User: Which surface of 5-carboxymethyl-2-hydroxymuconate isomerase from Actinomycetes does this nanobody cover?

Target: MPQITVEYSASLTDAFDRRAFALALHPVLAEVAGSDLGAFKTRAYRLDEAVVGDGSGEAMVHVRVALLSGRDAATKAAVSDAALTVLTEHLAGVTGQRVQATVEIAELDKDSYRKQVVGDL

Starting nanobody: EVQLVESGGGVVQPGGSLRLSCAASGSSLSNIFLYWYRQAAGIERELIATINRFDRKDYVDSVKGRFTISRDNSENTMYLQMNSLRAEDTGLYYCAALILRGGIFRVYWGQGTLVTVSS

Predicted complex (target, then binder):
Amino acid sequence: MPQITVEYSASLTDAFDRRAFALALHPVLAEVAGSDLGAFKTRAYRLDEAVVGDGSGEAMVHVRVALLSGRDAATKAAVSDAALTVLTEHLAGVTGQRVQATVEIAELDKDSYRKQVVGDL
Amino acid sequence: EVQLVESGGGVVQPGGSLRLSCAASGSSLSNIFLYWYRQAAGIERELIATINRFDRKDYVDSVKGRFTISRDNSENTMYLQMNSLRAEDTGLYYCAALILRGGIFRVYWGQGTLVTVSS
């Protein structure tokens, strides 16, 4: 049931392939967290305005991984560490700018979360 | 080819200790994320301990204070020291590693080593 949000500086539009990142990330996190691969959903938001620190020109990428509630701290740490590792690799080709990459774990309330598949292929 | 091989499982009485090893070949364990999982009969595999590339260690509450994860880069081996063992610690113990090869991250798994805690 993981819901993943990627926010990235507009200056990274060409250097950071969000689709490739999501496709690499999903199977890794599915294995680490023991979650179904088909449940992973990633959306990416280009930030028209992003300010890092003193505003001197650093870019940012922030990834929020929302998991169903009830995971222990060790599992959440493993997921965030794995996500940052994959993200860092997908930023390795960035040149001419310094990027602050961050990951956080959020929770989906398991008692109120609902999922339904609708339609056929 | 990357291989992970667990060893050190066995039968032990409650309150006893075991040290599990996870030896790697085909890849260095230096600066990578390493995991221990366990699987009790009839239960899904659960993460129990991690060590990240900077040697930060994390444990689930049920093993915290009793189990210690560590890495020896010169031996290319990860360890799990298990103290004060309880009957509920019985299960198959797997090591796992997040490894980048050929531009692709994958999680590699060992075959498992059995730990039985019984009186």

Reply: It covers a mostly helical patch, spanning target Val28 to Val32 and Ala74 to Glu89, plus Asp72 in a loop. Valines, alanines and threonines lie there among acidic side chains, and the binder meets them with both its CDR loops and its framework. Numbering is sequential along each chain, with no antibody scheme. All structures and binding effects here are computed, and none has been checked by experiment.

User: The starting design is our first reference. What happens with binder Phe105 to Glu and Val107 to Ile?

Reply: Both sit in CDR3, Phe105 against target Thr85, Val86 and Glu89, and Val107 against Glu31. The pair brings a large predicted loss, and the binder cannot be placed reliably. Putting an acid near target Glu89 is a plausible cause, though this trial does not separate the swaps.

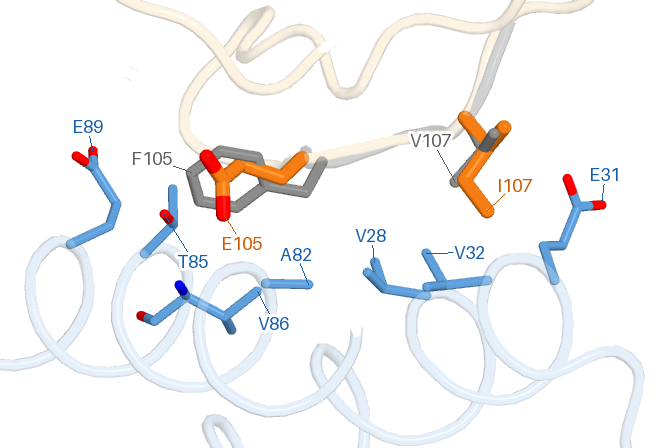
Phe105 to Glu and Val107 to Ile are overlaid on the earlier pose near target Glu31 and Glu89, with old side chains gray, new ones orange and target residues blue. In every panel, a dashed line is a polar contact in that particular model; the discussion ignores those that don't recur across predictions.

User: What about Leu98 to Arg?

Reply: This CDR3 leucine nestles among target Val28, Ala82 and Thr85. Arginine ranks far worse. No dependable pose emerges, probably because a long, charged side chain suits this largely nonpolar spot poorly.

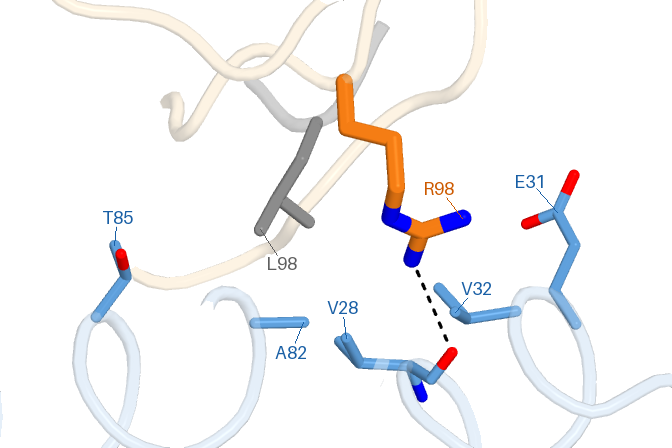
Leu98 to Arg is shown with target Val28, Ala82 and Thr85.

User: And Leu98 to Gln?

Reply: Replacing the same contacts with glutamine is disfavored by the calculation, though less severely. The binding mode is again uncertain. Even a neutral polar group seems a poor substitute for leucine's hydrocarbon.

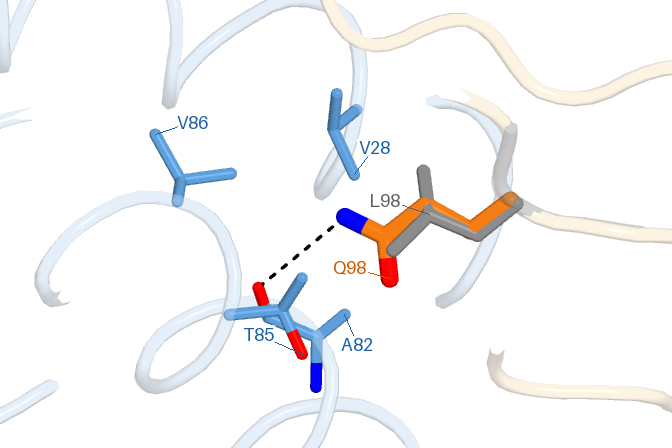
Leu98 to Gln appears beside target Val28, Ala82, Thr85 and Val86.

User: How do Phe33 to Trp and Val107 to Ala fare together?

Reply: Phe33 in CDR1 touches target Asp81, Ala82 and Thr85, while Val107 touches Glu31. The combination is predicted to be very damaging and yields no trustworthy placement. Tryptophan may crowd the helix, alanine may leave a gap, or both.

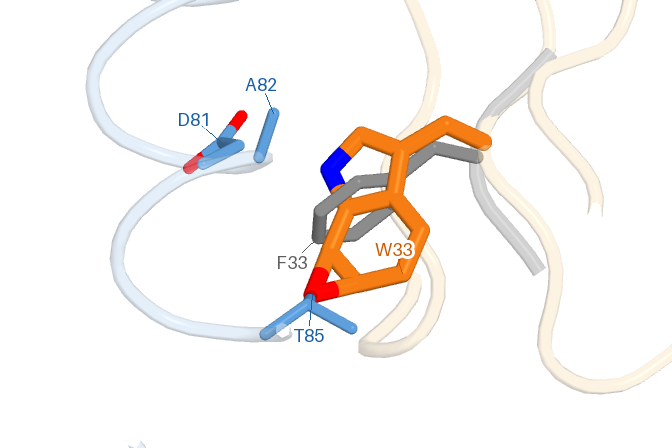
Phe33 to Trp is drawn with target Asp81, Ala82 and Thr85.

User: What does Ile32 to Val do?

Reply: Binder Ile32, in CDR1, has no consistent contact with the target. The swap is a predicted gain and enters the reference. Valine makes no lasting contact either, but binder Val107 now reaches target Val28, while binder Phe33 loses Thr85 and Asp58 loses Ala74. The smaller residue may let the loop settle differently.

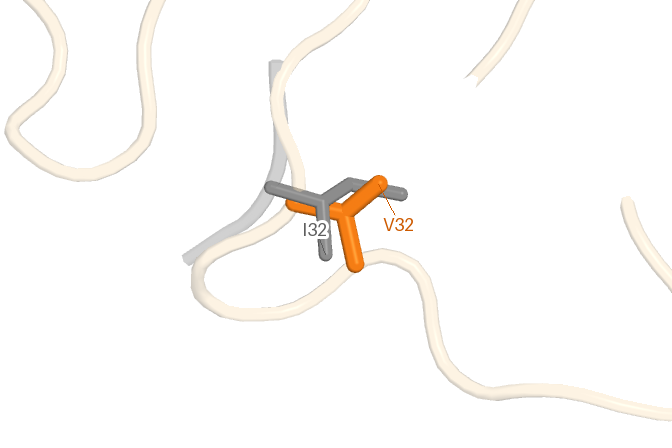
Binder Ile32 to Val is shown with no target residue near enough to draw.

User: From that reference, what about Arg53 to Met?

Reply: Arg53 in CDR2 rests against target Thr85. Methionine is far inferior by the score. It only grazes Thr85, although binder Phe33 regains that contact. Losing a positive charge near an acidic surface may be the cost.

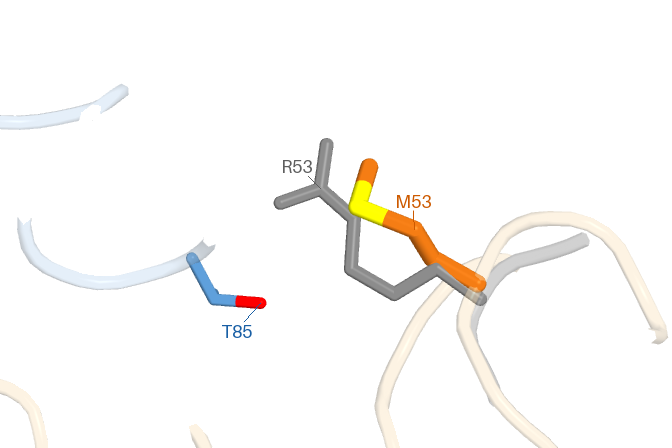
Arg53 to Met appears next to target Thr85.

User: And Arg53 to Ser?

Reply: This shortens the side chain that reaches target Thr85, and it ranks far worse. The complex has no reliable arrangement. Serine lacks both arginine's length and its charge, and either could matter.

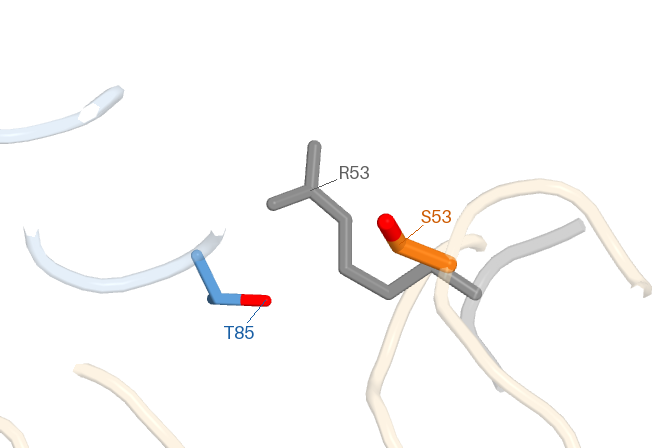
Arg53 to Ser is drawn beside target Thr85.

User: What follows from Asn52 to Lys?

Reply: Asn52, also in CDR2, just brushes target Asp81. Lysine is strongly disfavored by the calculation, and its contacts cannot be assigned with confidence. A salt bridge looks possible on paper, but lysine may be too long for the space.

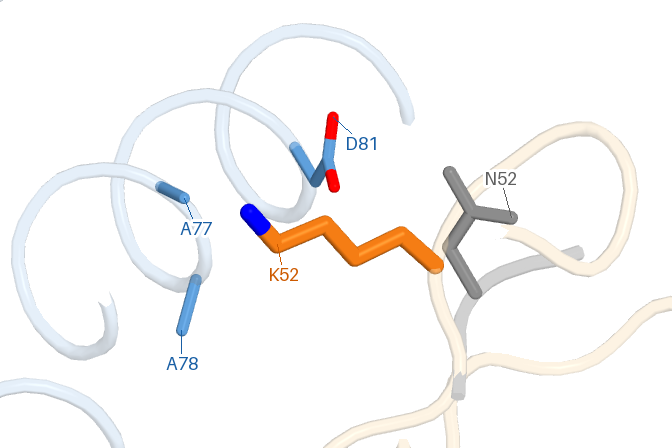
Asn52 to Lys is overlaid on the earlier pose near target Ala77, Ala78 and Asp81.

User: How about Arg53 to Leu with Val107 to Ile?

Reply: Arg53 meets target Thr85, and Val107 meets Val28 and Glu31. The result is a large predicted loss. Leu53 keeps no regular contact, and Ile107 touches target Glu31 and Val32. Binder Phe33 trades Ala82 for Thr85, Tyr35 loses target Val32, and Leu98 loses Thr85. Given the single swaps at position 53, removing arginine is the likelier cause.

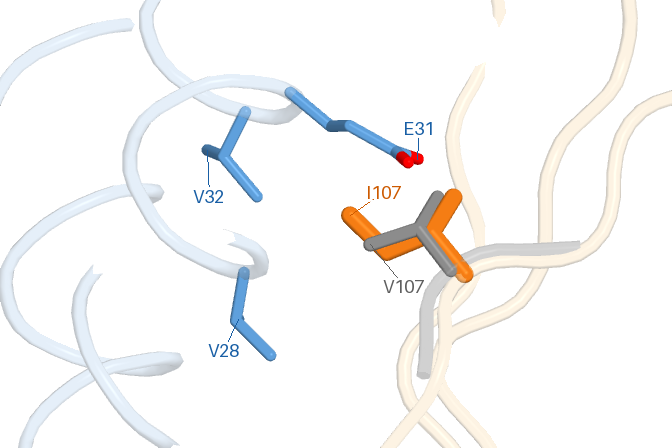
Val107 to Ile is shown with target Val28, Glu31 and Val32.

User: What about Asp58 to Ala with Leu98 to Asp?

Reply: Asp58 in CDR2 lies near the like charge of target Asp81, and Leu98 contacts Val28, Ala82 and Thr85. This trial ranks far worse, without a credible pose. Any relief from removing one acid is probably outweighed by burying another in leucine's place.

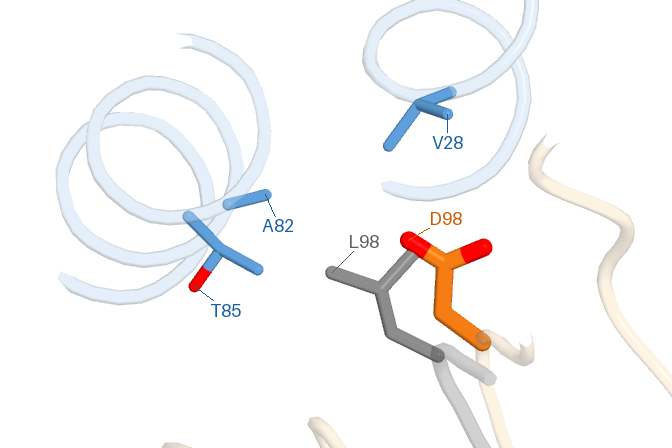
Leu98 to Asp appears among target Val28, Ala82 and Thr85.

User: And Phe54 to Asp with Val107 to Ile?

Reply: Phe54 in CDR2 has no persistent target contact, while Val107 lies against target Val28 and Glu31. The pair is favored by the calculation, and both swaps join the reference. Asp54 also stays off the target, whereas Ile107 keeps valine's partners and adds target Val32. Binder Phe33 loses Ala82, and Tyr35 loses target Val32. Fuller packing at 107 or a more polar residue at 54 could help, but neither can be credited alone.

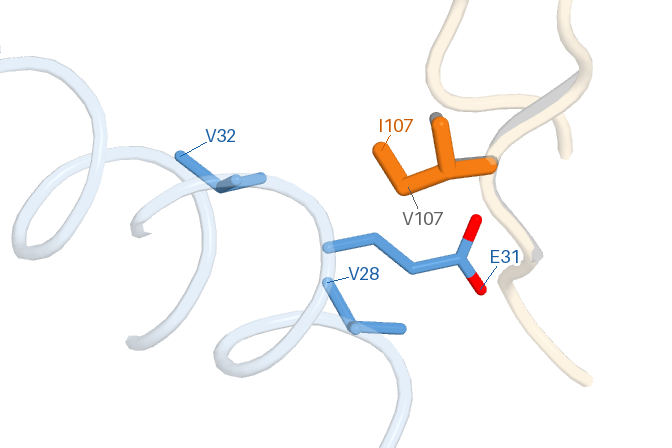
Val107 to Ile is drawn against target Val28, Glu31 and Val32.

User: What happens with Leu98 to Asp and Ile107 to Val?

Reply: Leu98 touches target Val28, Ala82 and Thr85, and Ile107 covers Val28, Glu31 and Val32. The variant is far inferior by the score, and its placement is unresolved. Earlier references accommodate valine at 107, so suspicion falls mainly on the charge at 98.

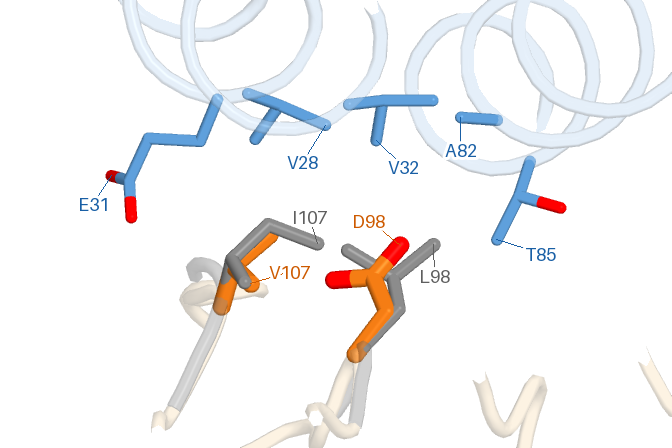
Leu98 to Asp and Ile107 to Val are overlaid on the earlier pose near target Val28, Val32 and Ala82.

User: What does Arg101 to Ser change?

Reply: Arg101 is in CDR3 but has no regular partner on the target. The swap is predicted to be tolerated, ranking about level, and the reference keeps arginine. Serine finds no partner either, which suggests this side chain contributes little to the interface.

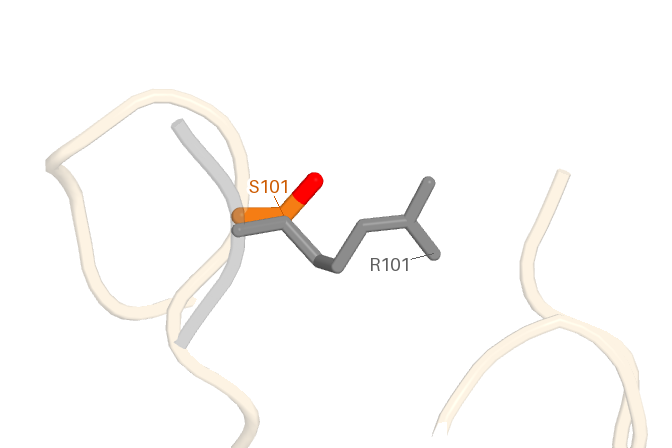
Arg101 to Ser is shown with no target residue within drawing range.

User: How do Leu98 to Tyr and Gly103 to Lys fare?

Reply: Leu98 sits against target Val28, Ala82 and Thr85, and Gly103 in CDR3 skims Glu89. Together the swaps give a large predicted loss, with no convincing pose. Tyrosine may be too bulky, or the loop may need glycine's flexibility.

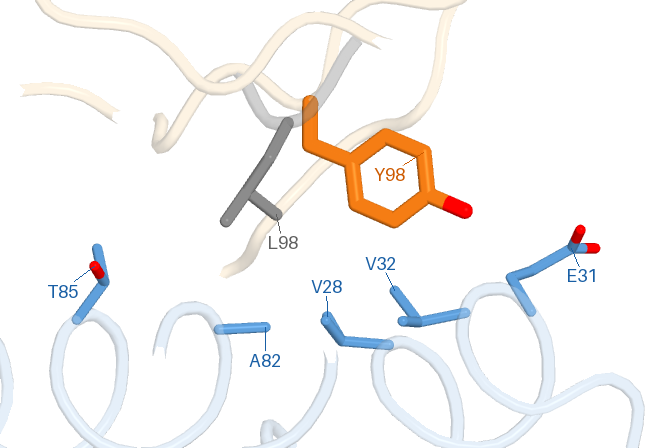
Leu98 to Tyr appears with target Val28, Val32, Ala82 and Thr85.

User: What about Arg53 to Lys with Phe105 to Ser?

Reply: In this reference Arg53 makes only light contact with target Thr85, while Phe105 spans Thr85, Val86 and Glu89. The pair ranks worse. Lys53 has no stable contact, and Ser105 forms a hydrogen bond to Glu89. That bond may not repay the lost ring packing, though lysine may also be an imperfect substitute for arginine.

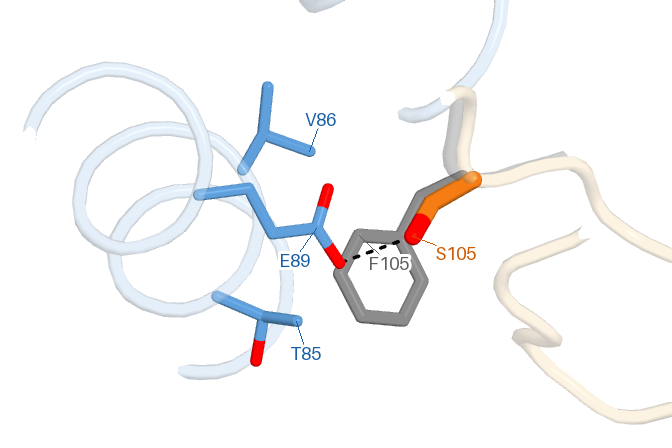
Phe105 to Ser is drawn with target Thr85, Val86 and Glu89.

User: And Phe33 to Asn?

Reply: The CDR1 ring currently leans on target Asp81 and Thr85. Asparagine brings a large predicted gain and is carried into the reference. It forms hydrogen bonds to the Asp81 backbone and to Thr85. Binder Asn52 also gains a hydrogen bond to Asp81, and Tyr35 settles against target Val32 and Ala78. A small polar residue probably matches this part of the helix while letting its neighbors approach.

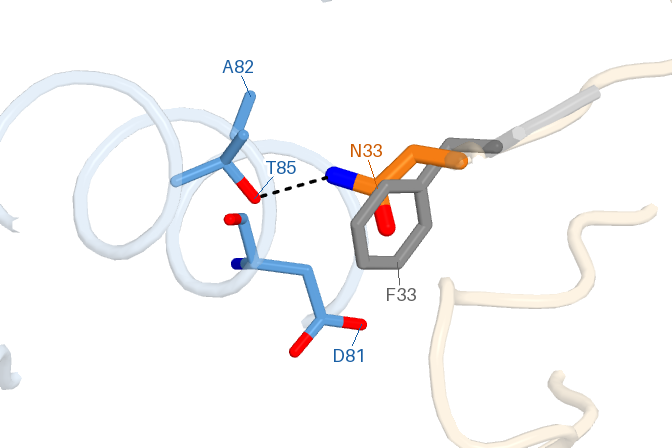
Phe33 to Asn is shown beside target Asp81, Ala82 and Thr85.

User: What does Asn52 to Asp do?

Reply: Asn52 now lies against target Asp81 and hydrogen-bonds to it. Aspartate is inferior by the score. It still touches Asp81, but the hydrogen bond gives way to adjacent negative charges. Since the shape hardly changes, repulsion and the missing amide donor are the likely reasons.

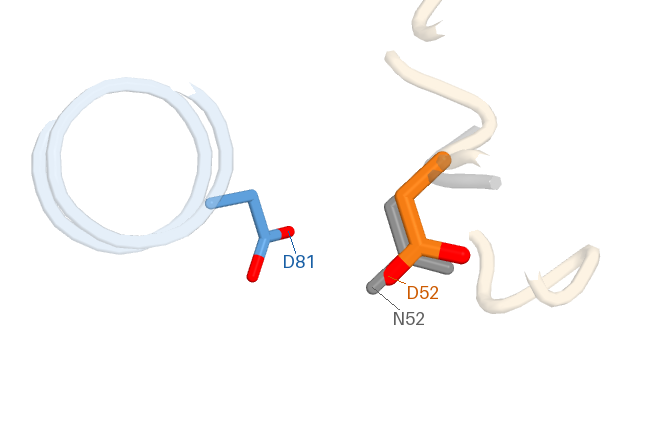
Asn52 to Asp appears next to target Asp81.

User: How about Leu34 to Val?

Reply: Leu34 in CDR1 makes no sustained target contact. Valine ranks about the same, so the reference stands. It stays clear of the target too, but binder Asn33 loses its bond to the Asp81 backbone, Tyr35 loses Ala78, and Asp58 loses Ala77. The contacts do not explain the unchanged ranking.

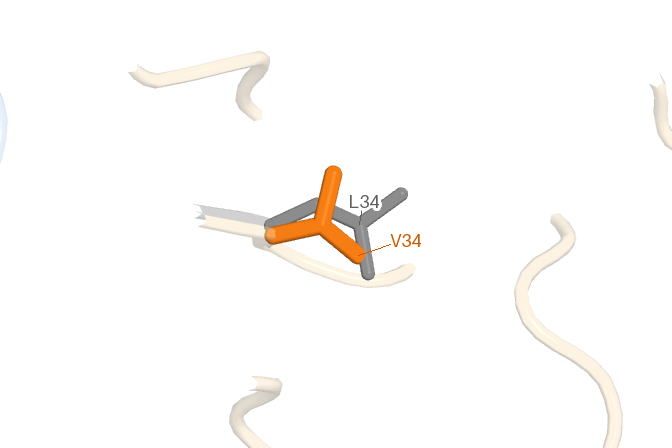
Leu34 to Val is shown with no target residue close enough to include.

User: And Tyr35 to Ser with Phe105 to Met?

Reply: Tyr35 in CDR1 contacts target Val32 and Ala78, and Phe105 covers Thr85, Val86 and Glu89. The swaps are predicted to be damaging. Ser35 holds neither contact, and Met105 keeps Thr85 and Glu89 but misses Val86. Binder Ile107 loses target Val32, while framework Leu47 picks up Ala74. Losing either aromatic ring could account for the decline.

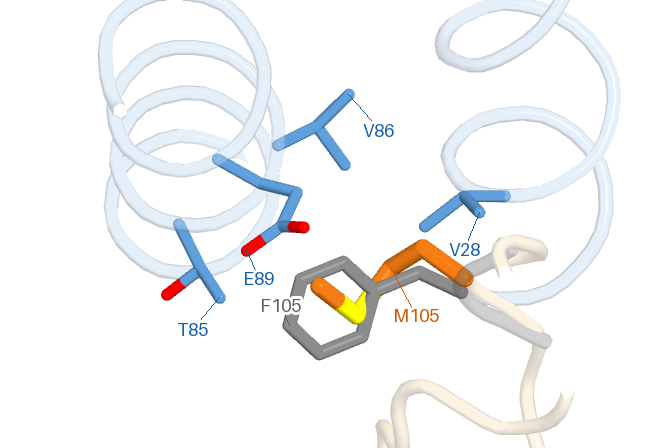
Phe105 to Met is drawn with target Val28, Thr85, Val86 and Glu89.

User: Which design is best overall?

Reply: The one carrying Ile32 to Val, Phe33 to Asn, Phe54 to Asp and Val107 to Ile. It ranks far better than the start, and its interface is predicted with confidence.

Final nanobody: EVQLVESGGGVVQPGGSLRLSCAASGSSLSNVNLYWYRQAAGIERELIATINRDDRKDYVDSVKGRFTISRDNSENTMYLQMNSLRAEDTGLYYCAALILRGGIFRIYWGQGTLVTVSS

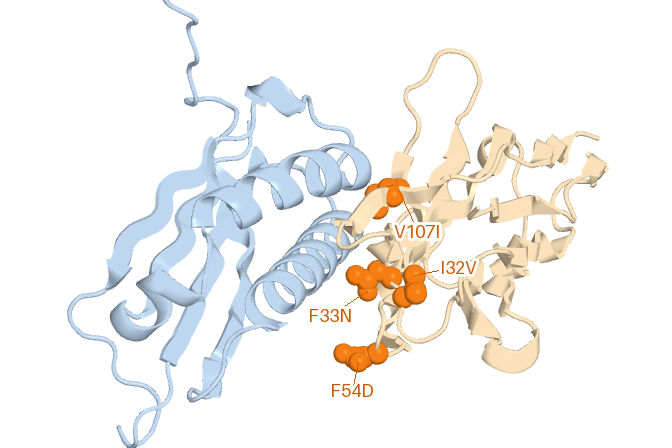
The whole complex shows the target in pale blue and the binder in pale orange, with side chains that differ from the start as orange spheres.

User: What does this target want from a binder?

Reply: The predictions favor small, neutral hydrogen-bonding side chains near target Asp81 and Thr85, supplied by binder Asn33 and Asn52. Beside them, they favor well-fitted hydrophobic packing, most clearly Leu98 against target Val28, Ala82 and Thr85. Aromatic Tyr35 and Phe105 and branched Ile107 extend that packing, although their evidence comes from paired swaps. Arginine is preferred at 53 despite its modest contact.

Other binder residues complete the modeled interface. Framework Tyr37 hydrogen-bonds to the target Val32 backbone and Trp109 to Glu31, while Leu47, Val60 and CDR3 Leu100 meet target Thr75, Asp72 and Glu89 respectively. No trial varies them. Binder Asp58 touches Ala74 and Ala77, and whether its charge near Asp81 carries a cost remains open.

The predictions argue against polar or charged residues at 98, an acid or a long lysine at 52, a bulky ring at 33, and probably an acid at 105. Although the surface is acidic, no trial that adds a positive residue ranks better, so local fit appears to matter more than overall charge.